Researcher: The target is the addiction module toxin RelE from Verrucomicrobiota: MRLTPAPDRHNLCRVRVIKEKFLREAAPAKSKAGKWLLTWIAVVKNADWRSIRDVRATYPSADPVKVASGRMVTIFNVCGNDFRLITAIHYDKQRLYTLRFMTHADYSKNDWKKEL

The starting binder is a nanobody: QVKLEESGGGSVQTGGSLRLTCAASGRISSLNIMGWFRQAPGKEREFVSGIFILSGMTGYADSVKGRFTISRDNAKNTVDLQMNSLKPEDTAIYYCAAERPSLEPPSEDEFDYWGQGTQVTVSS

Predicted complex (target, then binder):
């Protein structure tokens, strides 16, 4: 096992954002939504989230939702009410996957729940 | 399974334009992200542009910002890359790629689907 330079025990428990490099590259840095997403990535990487309560300590509006598969996803509000970021957080593995990034209008149709 | 097929490649002079199209065999609204990558001879494959299908949010590599525009057409199940002000360094094979939303993806580091590529050649 190899530790990164100058870590403390918090780095060993931090959430890993899967495909982070691509997510950063696809985020439009000059747009409000892109800036939000880049900041969000930084926050998540430094987090030790073990439950939705930990998530809500940072993002009070985060919403845990059960989808058609029976699995739980966590929804983040992006730029207030403009967009929703749908994620899967595996708390036991400290891994986060981004599943969908959609407008509020598409989110409200609830079609995305049937696909997950 | 989603099949991706690129078209629109070809040869053009410096300063010219080309439009690449990626056609998907299924509905692109079922995908999370679609994007374009390119690979020049002797170089590693690099990201060019991407789009979050349901929001329309787009991103670009620094080397193409202001010159390339990605767009989607849900009705045609296509994603296009409009490439303007082309330079010799844009010469590469361009690949379309797509990612499905998945709670347990088979790969943590790669897109799920890839096209076969289309050659773009920019001459001086």
């Amino acid at each position: 096992m190899r530790l990164t330079p100058a870590p403390d025990r918090h780095n060993l428990c931090r959430v890993r954002v899967i495909k982070e490099k691509f997510l950063r590259e696809a985020a439009p840095a000059k747009s409000k939504a892109g800036k939000w997403l880049l900041t969000w990535i930084a926050v998540v990487k430094n987090a030790d989230w073990r439950s939705i309560r930990d998530v809500r300590a940072t993002y009070p509006s985060a919403d845990p939702v059960k989808v058609a598969s029976g699995r739980m996803v966590t929804i983040f509000n992006v730029c207030g009410n403009d967009f929703r970021l749908i994620t899967a957080i595996h708390y036991d593995k400290q891994r986060l996957y981004t599943l969908r990034f959609m407008t509020h209008a598409d989110y409200s149709k609830n079609d995305w729940k049937k696909e997950l | 399974q989603v099949k991706l097929e690129e078209s629109g490649g070809g040869s053009v002079q410096t300063g010219g334009s080309l439009r690449l199209t990626c056609a998907a065999s299924g509905r692109i609204s079922s995908l999370n992200i679609m994007g374009w990558f390119r690979q020049a001879p002797g170089k590693e494959r690099e990201f060019v542009s991407g789009i979050f299908i349901l929001s329309g949010m787009t991103g670009y590599a620094d080397s193409v910002k202001g010159r390339f525009t990605i767009s989607r057409d849900n009705a045609k199940n296509t994603v296009d890359l409009q490439m303007n002000s082309l330079k010799p360094e844009d010469t590469a094979i361009y690949y379309c790629a797509a990612e499905r939303p998945s709670l347990e993806p088979p790969s943590e580091d790669e897109f799920d689907y890839w096209g076969q590529g289309t050659q773009v050649t920019v001459s001086s």

How does it sit?

Modeller: Every structure and outcome here is a computed prediction, with no experimental measurement behind it. Numbering runs sequentially along each chain, without an antibody scheme.

The binder's CDR2 lies against target Leu23, Ala26, Phe83, Phe101 and Met102, while framework Phe37 and Phe47 meet target Phe22 on a helix. CDR1 hydrogen-bonds to a target strand at Leu99 and Arg100, and CDR3 forms salt bridges with target Lys19 and Arg71. This design is our first baseline.

Researcher: What happens with aspartate in place of Ser29, isoleucine in place of Leu31, alanine in place of Ile33 and leucine in place of Phe52?

Modeller: Predicted affinity falls sharply, so the baseline stays. The design has no reliable pose from which to read contacts. Binder Phe52 normally rests against target Leu23, Ala26 and Phe101, and losing its ring may matter, but the other changes could share the blame.

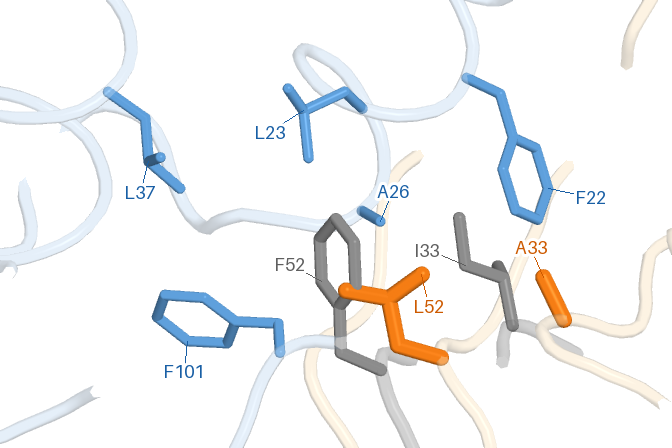
Leucine in place of Phe52 and alanine in place of Ile33 near target Phe22, Ala26 and Phe101, with old side chains gray, new ones orange and target residues blue. Only one of the repeated predictions is pictured each time, with dashes for its possible hydrogen bonds; only those that persist from model to model count as bonds in the text.

Researcher: And leucine in place of Met57, with aspartate in place of Pro105?

Modeller: This design scores above the baseline and replaces it. In CDR2, Leu57 keeps methionine's contacts with target Pro28, Ala33 and Phe101 and adds Phe83. Where the CDR3 proline leans on target Tyr97, Asp105 hydrogen-bonds to it and forms a salt bridge with target Arg95. Either fuller packing or charge pairing could explain the gain.

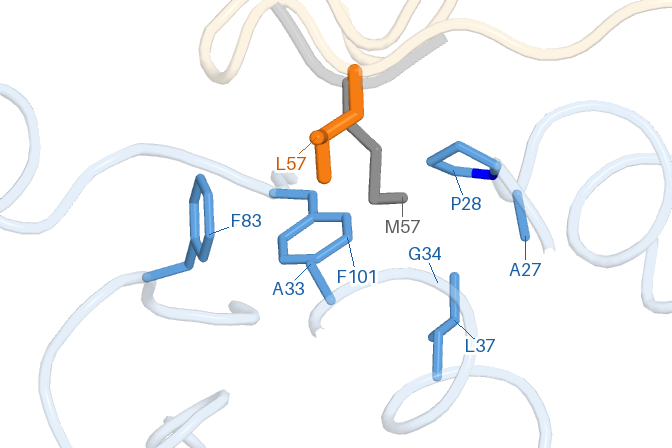
Leucine in place of Met57, among target Pro28, Ala33, Phe83 and Phe101.

Researcher: What about alanine in place of that Leu57?

Modeller: Computed binding goes down, and leucine stays. Alanine touches target Phe101 but cannot reach Pro28, Ala33 or Phe83. Contacts gained elsewhere don't compensate, suggesting that this hydrophobic hollow needs filling.

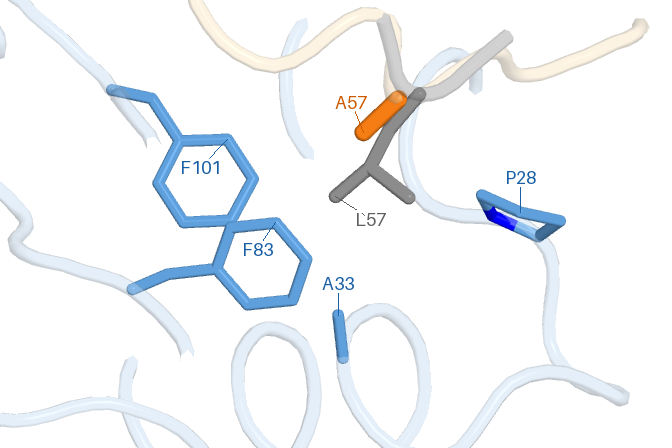
Alanine in place of Leu57, beside target Pro28, Ala33, Phe83 and Phe101.

Researcher: Asparagine in place of Leu54, and proline in place of Asp109?

Modeller: The pair is predicted to be harmful and is dropped. Asn54 keeps target Met102 and gains a backbone hydrogen bond to Thr103, but gives up leucine's packing against target Arg100. Asp109 only grazes target Phe22, and Pro109 has no lasting contact. Binder Asp105 and Glu110 also lose their links to target Arg95 and Lys19, perhaps because proline reshapes CDR3.

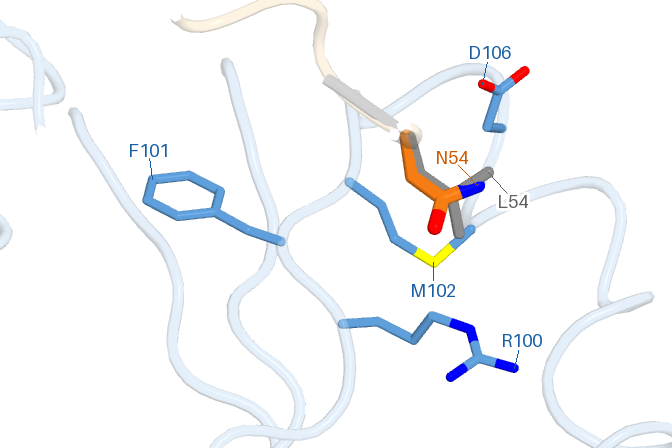
Asparagine in place of Leu54, near target Arg100 and Met102.

Researcher: How does glycine in place of Pro106 fare?

Modeller: The modelled interaction gets weaker, so proline remains. Its ring rests against target Tyr97, which glycine hardly reaches. Added flexibility in CDR3 may also carry a cost here.

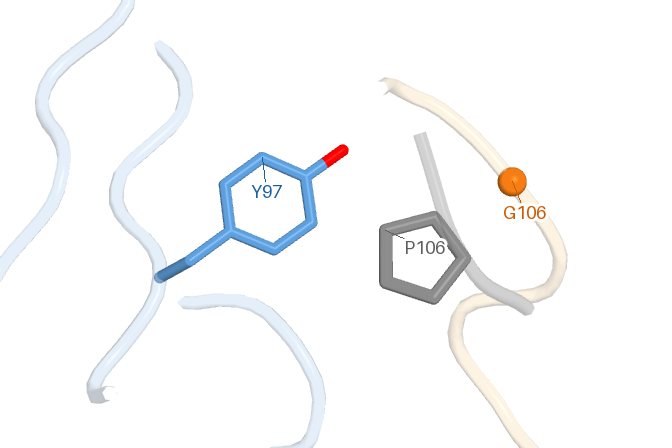
Glycine in place of Pro106, beside target Tyr97.

Researcher: Suppose we have arginine in place of Ser29, aspartate in place of Leu54, phenylalanine in place of Ser107 and glutamine in place of Glu108?

Modeller: Predicted affinity is about level, and the baseline is retained. Arg29 and Asp54 gain salt bridges with target Glu115 and Arg100 respectively, and Phe107 lies against target Arg95. However, Gln108 lacks glutamate's bridge to target Arg16, and binder Ser30 loses its hydrogen bond to target Arg100. Gains and losses may cancel.

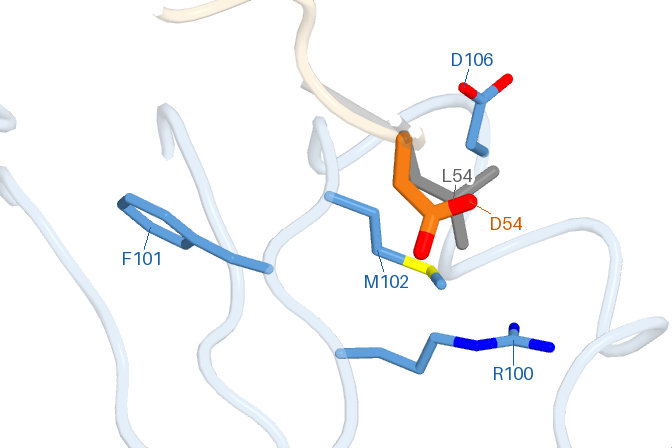
Aspartate in place of Leu54, near target Arg100 and Met102.

Researcher: What does alanine in place of Ser55 do?

Modeller: Computed binding goes up, and Ala55 joins the baseline. It keeps serine's contacts with target Phe83 and Met102 and the backbone hydrogen bond to Phe101, and now also packs against Phe101. These nonpolar surroundings probably suit a methyl group better than a hydroxyl, which is costly to bury unpaired.

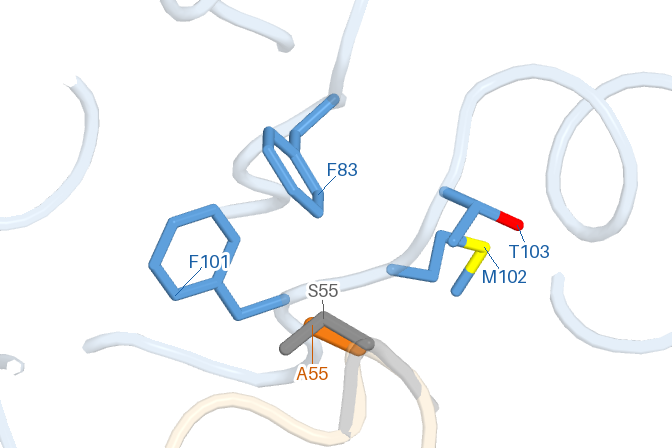
Alanine in place of Ser55, among target Phe83, Phe101 and Met102.

Researcher: Next, glycine in place of Leu103 with glutamate in place of Asp109?

Modeller: The modelled interaction gets stronger, and both carry forward. Leucine's packing against target Arg71, Leu99 and Leu116 disappears, and the backbone hydrogen bond at this CDR3 position moves from target Tyr97 to His90. Binder Ser102 and Leu54 gain backbone hydrogen bonds to target Arg71 and Thr103, while Glu109 preserves the salt bridge to target Arg16. Glycine may let the backbone settle better, though its effect isn't isolated.

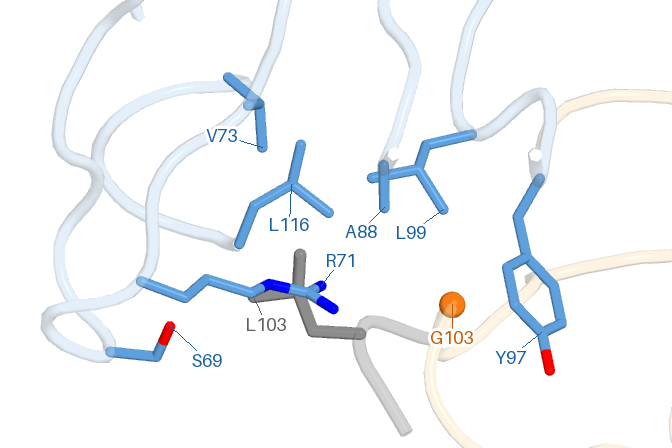
Glycine in place of Leu103, near target Arg71, Leu99 and Leu116.

Researcher: And leucine in place of Ile33, plus valine in place of Glu104?

Modeller: Together they are predicted to be harmless but no real help, so neither is kept. Leu33 adds target Phe22 to the existing Ala26 contact. Val104 trades glutamate's salt bridge with target Arg71 for packing against it, so that bridge seems dispensable in this combination.

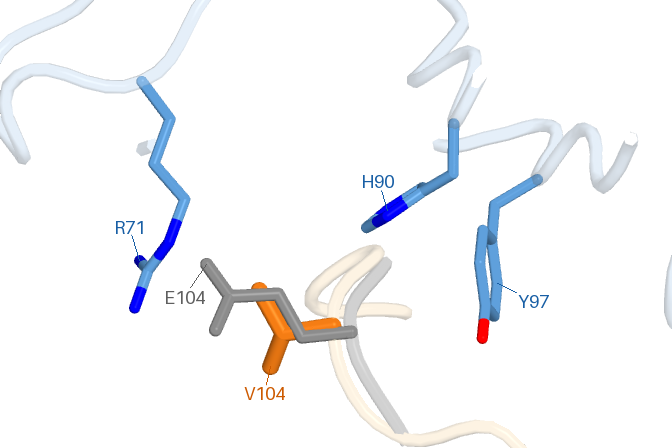
Valine in place of Glu104, near target Arg71, His90 and Tyr97.

Researcher: What if valine in place of Glu104 comes with arginine in place of Ser30?

Modeller: That design scores far below the baseline and is set aside. In CDR1, Arg30 keeps the backbone hydrogen bond to target Arg100 and adds a salt bridge with target Glu115. Val104 again gives up the bridge to target Arg71, and binder Leu54 loses its bond to target Thr103. The contacts don't readily explain so large a drop.

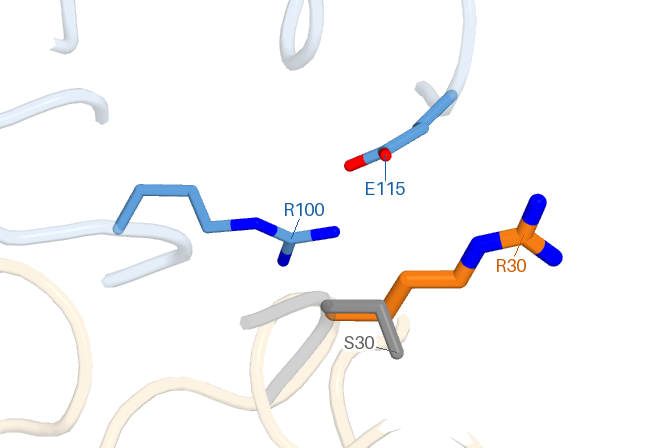
Arginine in place of Ser30, beside target Arg100 and Glu115.

Researcher: Threonine in place of Ser30, with histidine in place of Phe52?

Modeller: Computed binding drops steeply, leaving the baseline as it is. No dependable pose emerges. In the baseline, Ser30 bonds to target Arg100 through its backbone, and Phe52 sits among target Leu23, Ala26, Leu37 and Phe101. Polar histidine plausibly suits that patch poorly, though threonine may contribute.

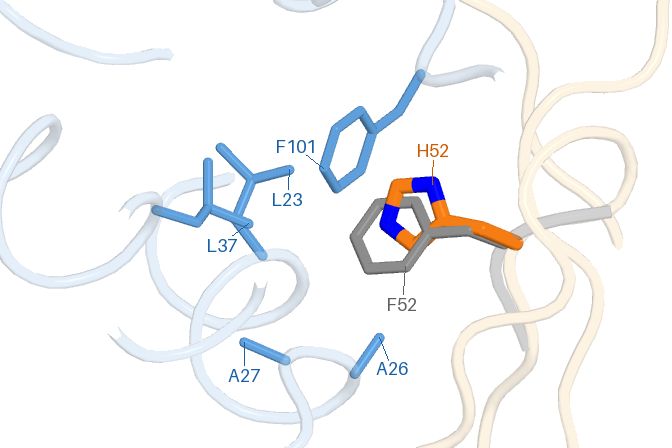
Histidine in place of Phe52, laid onto the baseline pose near target Leu23, Ala26, Leu37 and Phe101.

Researcher: What does glycine in place of Pro106 do on the current baseline?

Modeller: Predicted affinity falls a long way, and proline stays. Its ring now rests on target Arg95, a contact that glycine exchanges for a backbone hydrogen bond to target Tyr97. Binder Leu54 also loses its bond to target Thr103. With these neighbours, proline's packing and stiffness seem worth more than the new bond.

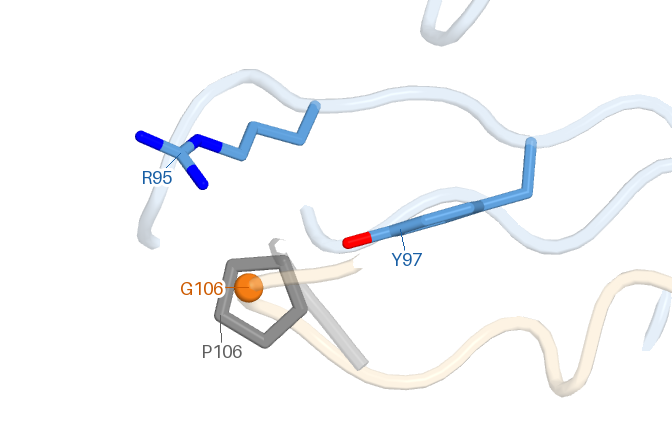
Glycine in place of Pro106, near target Arg95 and Tyr97.

Researcher: How about valine in place of Leu31 and arginine in place of Leu57?

Modeller: Together these are predicted to be very harmful, and are discarded. The binder cannot be placed with confidence. Leu31 only brushes target Arg100, whereas Leu57 nestles among target Pro28, Ala33, Phe83 and Phe101, so a long, charged side chain in that hollow is the likelier cause.

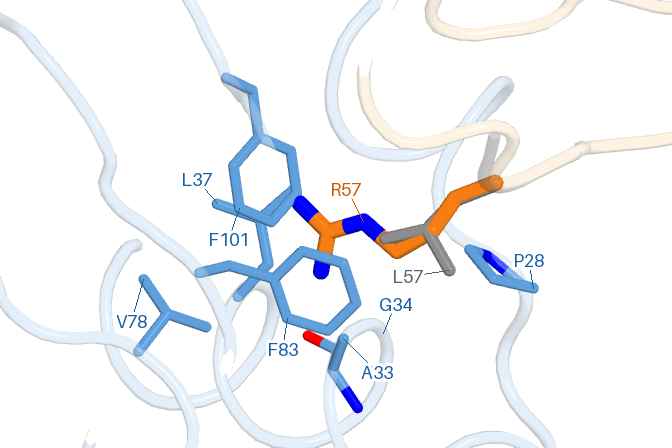
Arginine in place of Leu57, laid onto the baseline pose near target Pro28, Ala33, Phe83 and Phe101.

Researcher: And tyrosine in place of Phe52, with proline in place of Glu104?

Modeller: This design scores below the baseline and isn't kept. Tyr52 still meets target Leu23, Ala26 and Phe101, but no longer Leu37. Pro104 swaps the salt bridge with target Arg71 for packing and bonds to target His90, while binder Ser102 and Gly103 lose their backbone bonds to those residues. A hydroxyl in a nonpolar patch or a constrained loop could each be responsible.

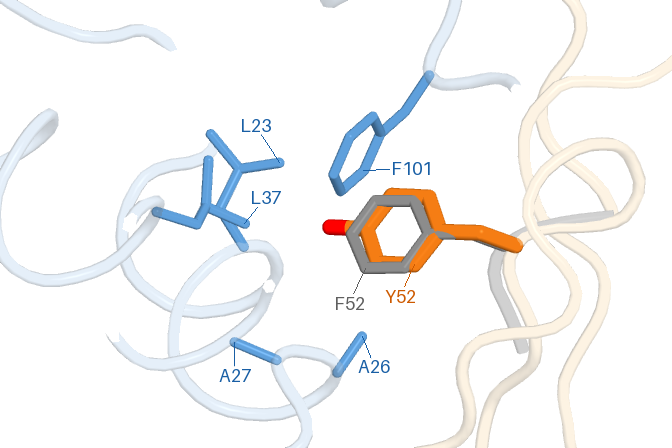
Tyrosine in place of Phe52, near target Leu23, Ala26, Leu37 and Phe101.

Researcher: What about methionine in place of Leu57 and leucine in place of Gly103?

Modeller: The modelled interaction gets much weaker with these starting residues restored, so the baseline holds. Met57 misses target Phe83. Leu103 regains its packing on target Arg71, Leu99 and Leu116, but binder Ser102 and Leu54 lose their backbone bonds, and Ala55 parts from target Met102. Poorer filling of the hollow and extra bulk in CDR3 may both contribute.

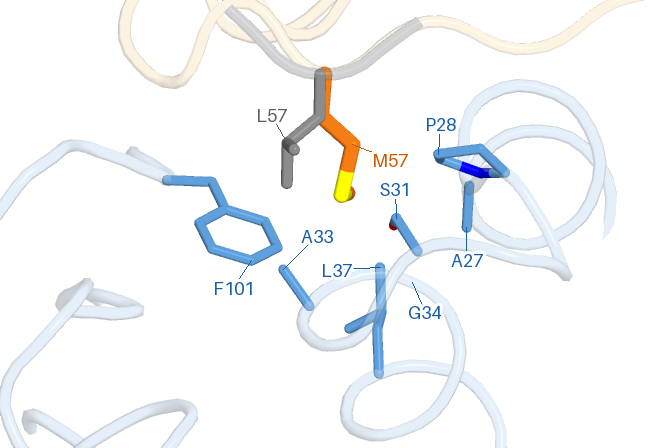
Methionine in place of Leu57, near target Pro28, Ala33 and Phe101.

Researcher: Suppose we have aspartate in place of Glu99, valine in place of Glu104, glycine in place of Pro106 and aspartate in place of Glu108?

Modeller: Predicted affinity rises, and all four enter the baseline. Asp99 keeps the salt bridge to target Lys19 and now packs against it too, while position 108 still only skims the target. Val104 and Gly106 give up contacts with target Arg71 and Arg95, and both make backbone hydrogen bonds to target Tyr97. Between them, Asp105 gains salt bridges with target Lys93 and Arg95. Since Gly106 alone is predicted to be harmful, the changes may reshape the loop jointly, and none can take sole credit.

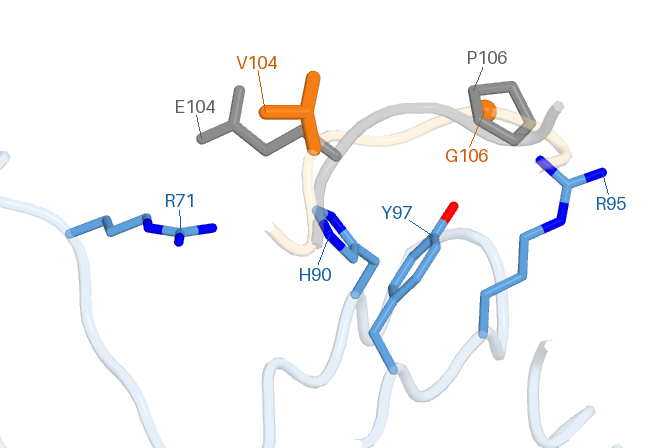
Valine in place of Glu104 and glycine in place of Pro106, near target Arg71, His90, Arg95 and Tyr97.

Researcher: How do glycine in place of Ala55 and valine in place of Phe111 fare?

Modeller: Computed binding goes down sharply, and neither is kept. Gly55 makes a backbone hydrogen bond with target Phe101 but lacks alanine's packing on Phe83 and Met102, and binder Leu57 also loses target Phe83. In CDR3, Val111 still touches target Phe22, though with a smaller side chain. Lost nonpolar surface at either site could explain the fall.

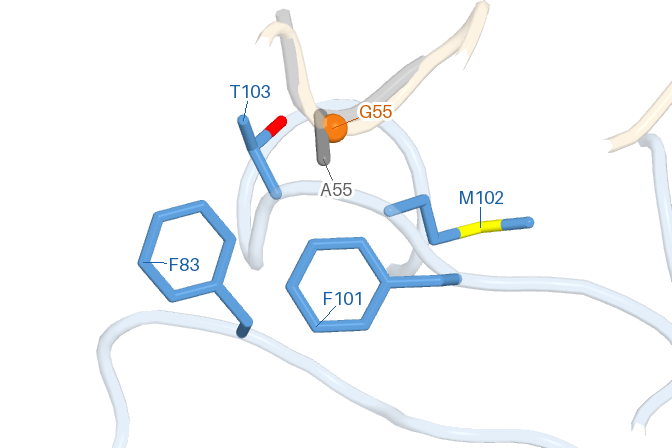
Glycine in place of Ala55, near target Phe83, Phe101 and Met102.

Researcher: Which design is best overall?

Modeller: The baseline carrying Ala55, Leu57, Asp99, Gly103, Val104, Asp105, Gly106, Asp108 and Glu109. It scores far above the start, and its interface is predicted with confidence. Its sequence is: QVKLEESGGGSVQTGGSLRLTCAASGRISSLNIMGWFRQAPGKEREFVSGIFILAGLTGYADSVKGRFTISRDNAKNTVDLQMNSLKPEDTAIYYCAADRPSGVDGSDEEFDYWGQGTQVTVSS

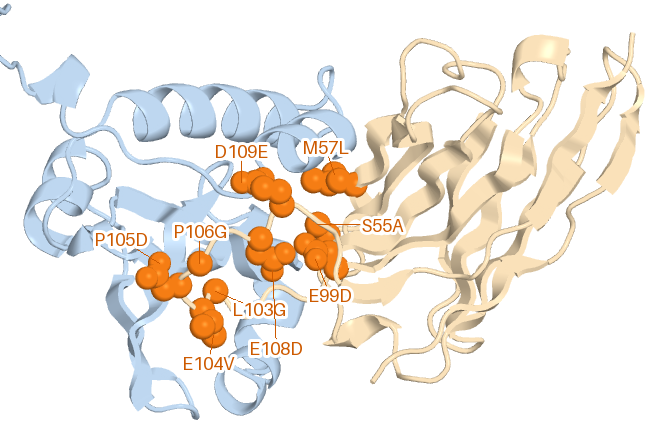
The final complex, with the target pale blue, the binder pale orange and side chains that differ from the start as orange spheres.

Researcher: So what does this target want from a binder?

Modeller: The predictions favor a closely fitted, nonpolar CDR2: Phe52 against target Leu23, Ala26 and Phe101, a small Ala55 against target Phe83 and Met102, and Leu57 in the hollow by target Pro28 and Phe83. Binder Phe37, Phe47 and Phe111 cover the target helix from Phe22 to Ala26.

In CDR3, they favor acidic side chains at 99, 105 and 109, facing target Lys19, the Lys93 and Arg95 pair, and Arg16 respectively. The loop's backbone bonds to target Arg71, His90 and Tyr97, with glycine at 103 and, only alongside neighbouring changes, at 106.

They argue against shrinking or charging Leu57, replacing Phe52, or trimming Ala55 and Phe111 together, though much of that evidence comes from combined changes. Designs that add a CDR1 salt bridge to target Glu115 show no predicted gain, so a new contact is best judged together with what the rest of the interface loses.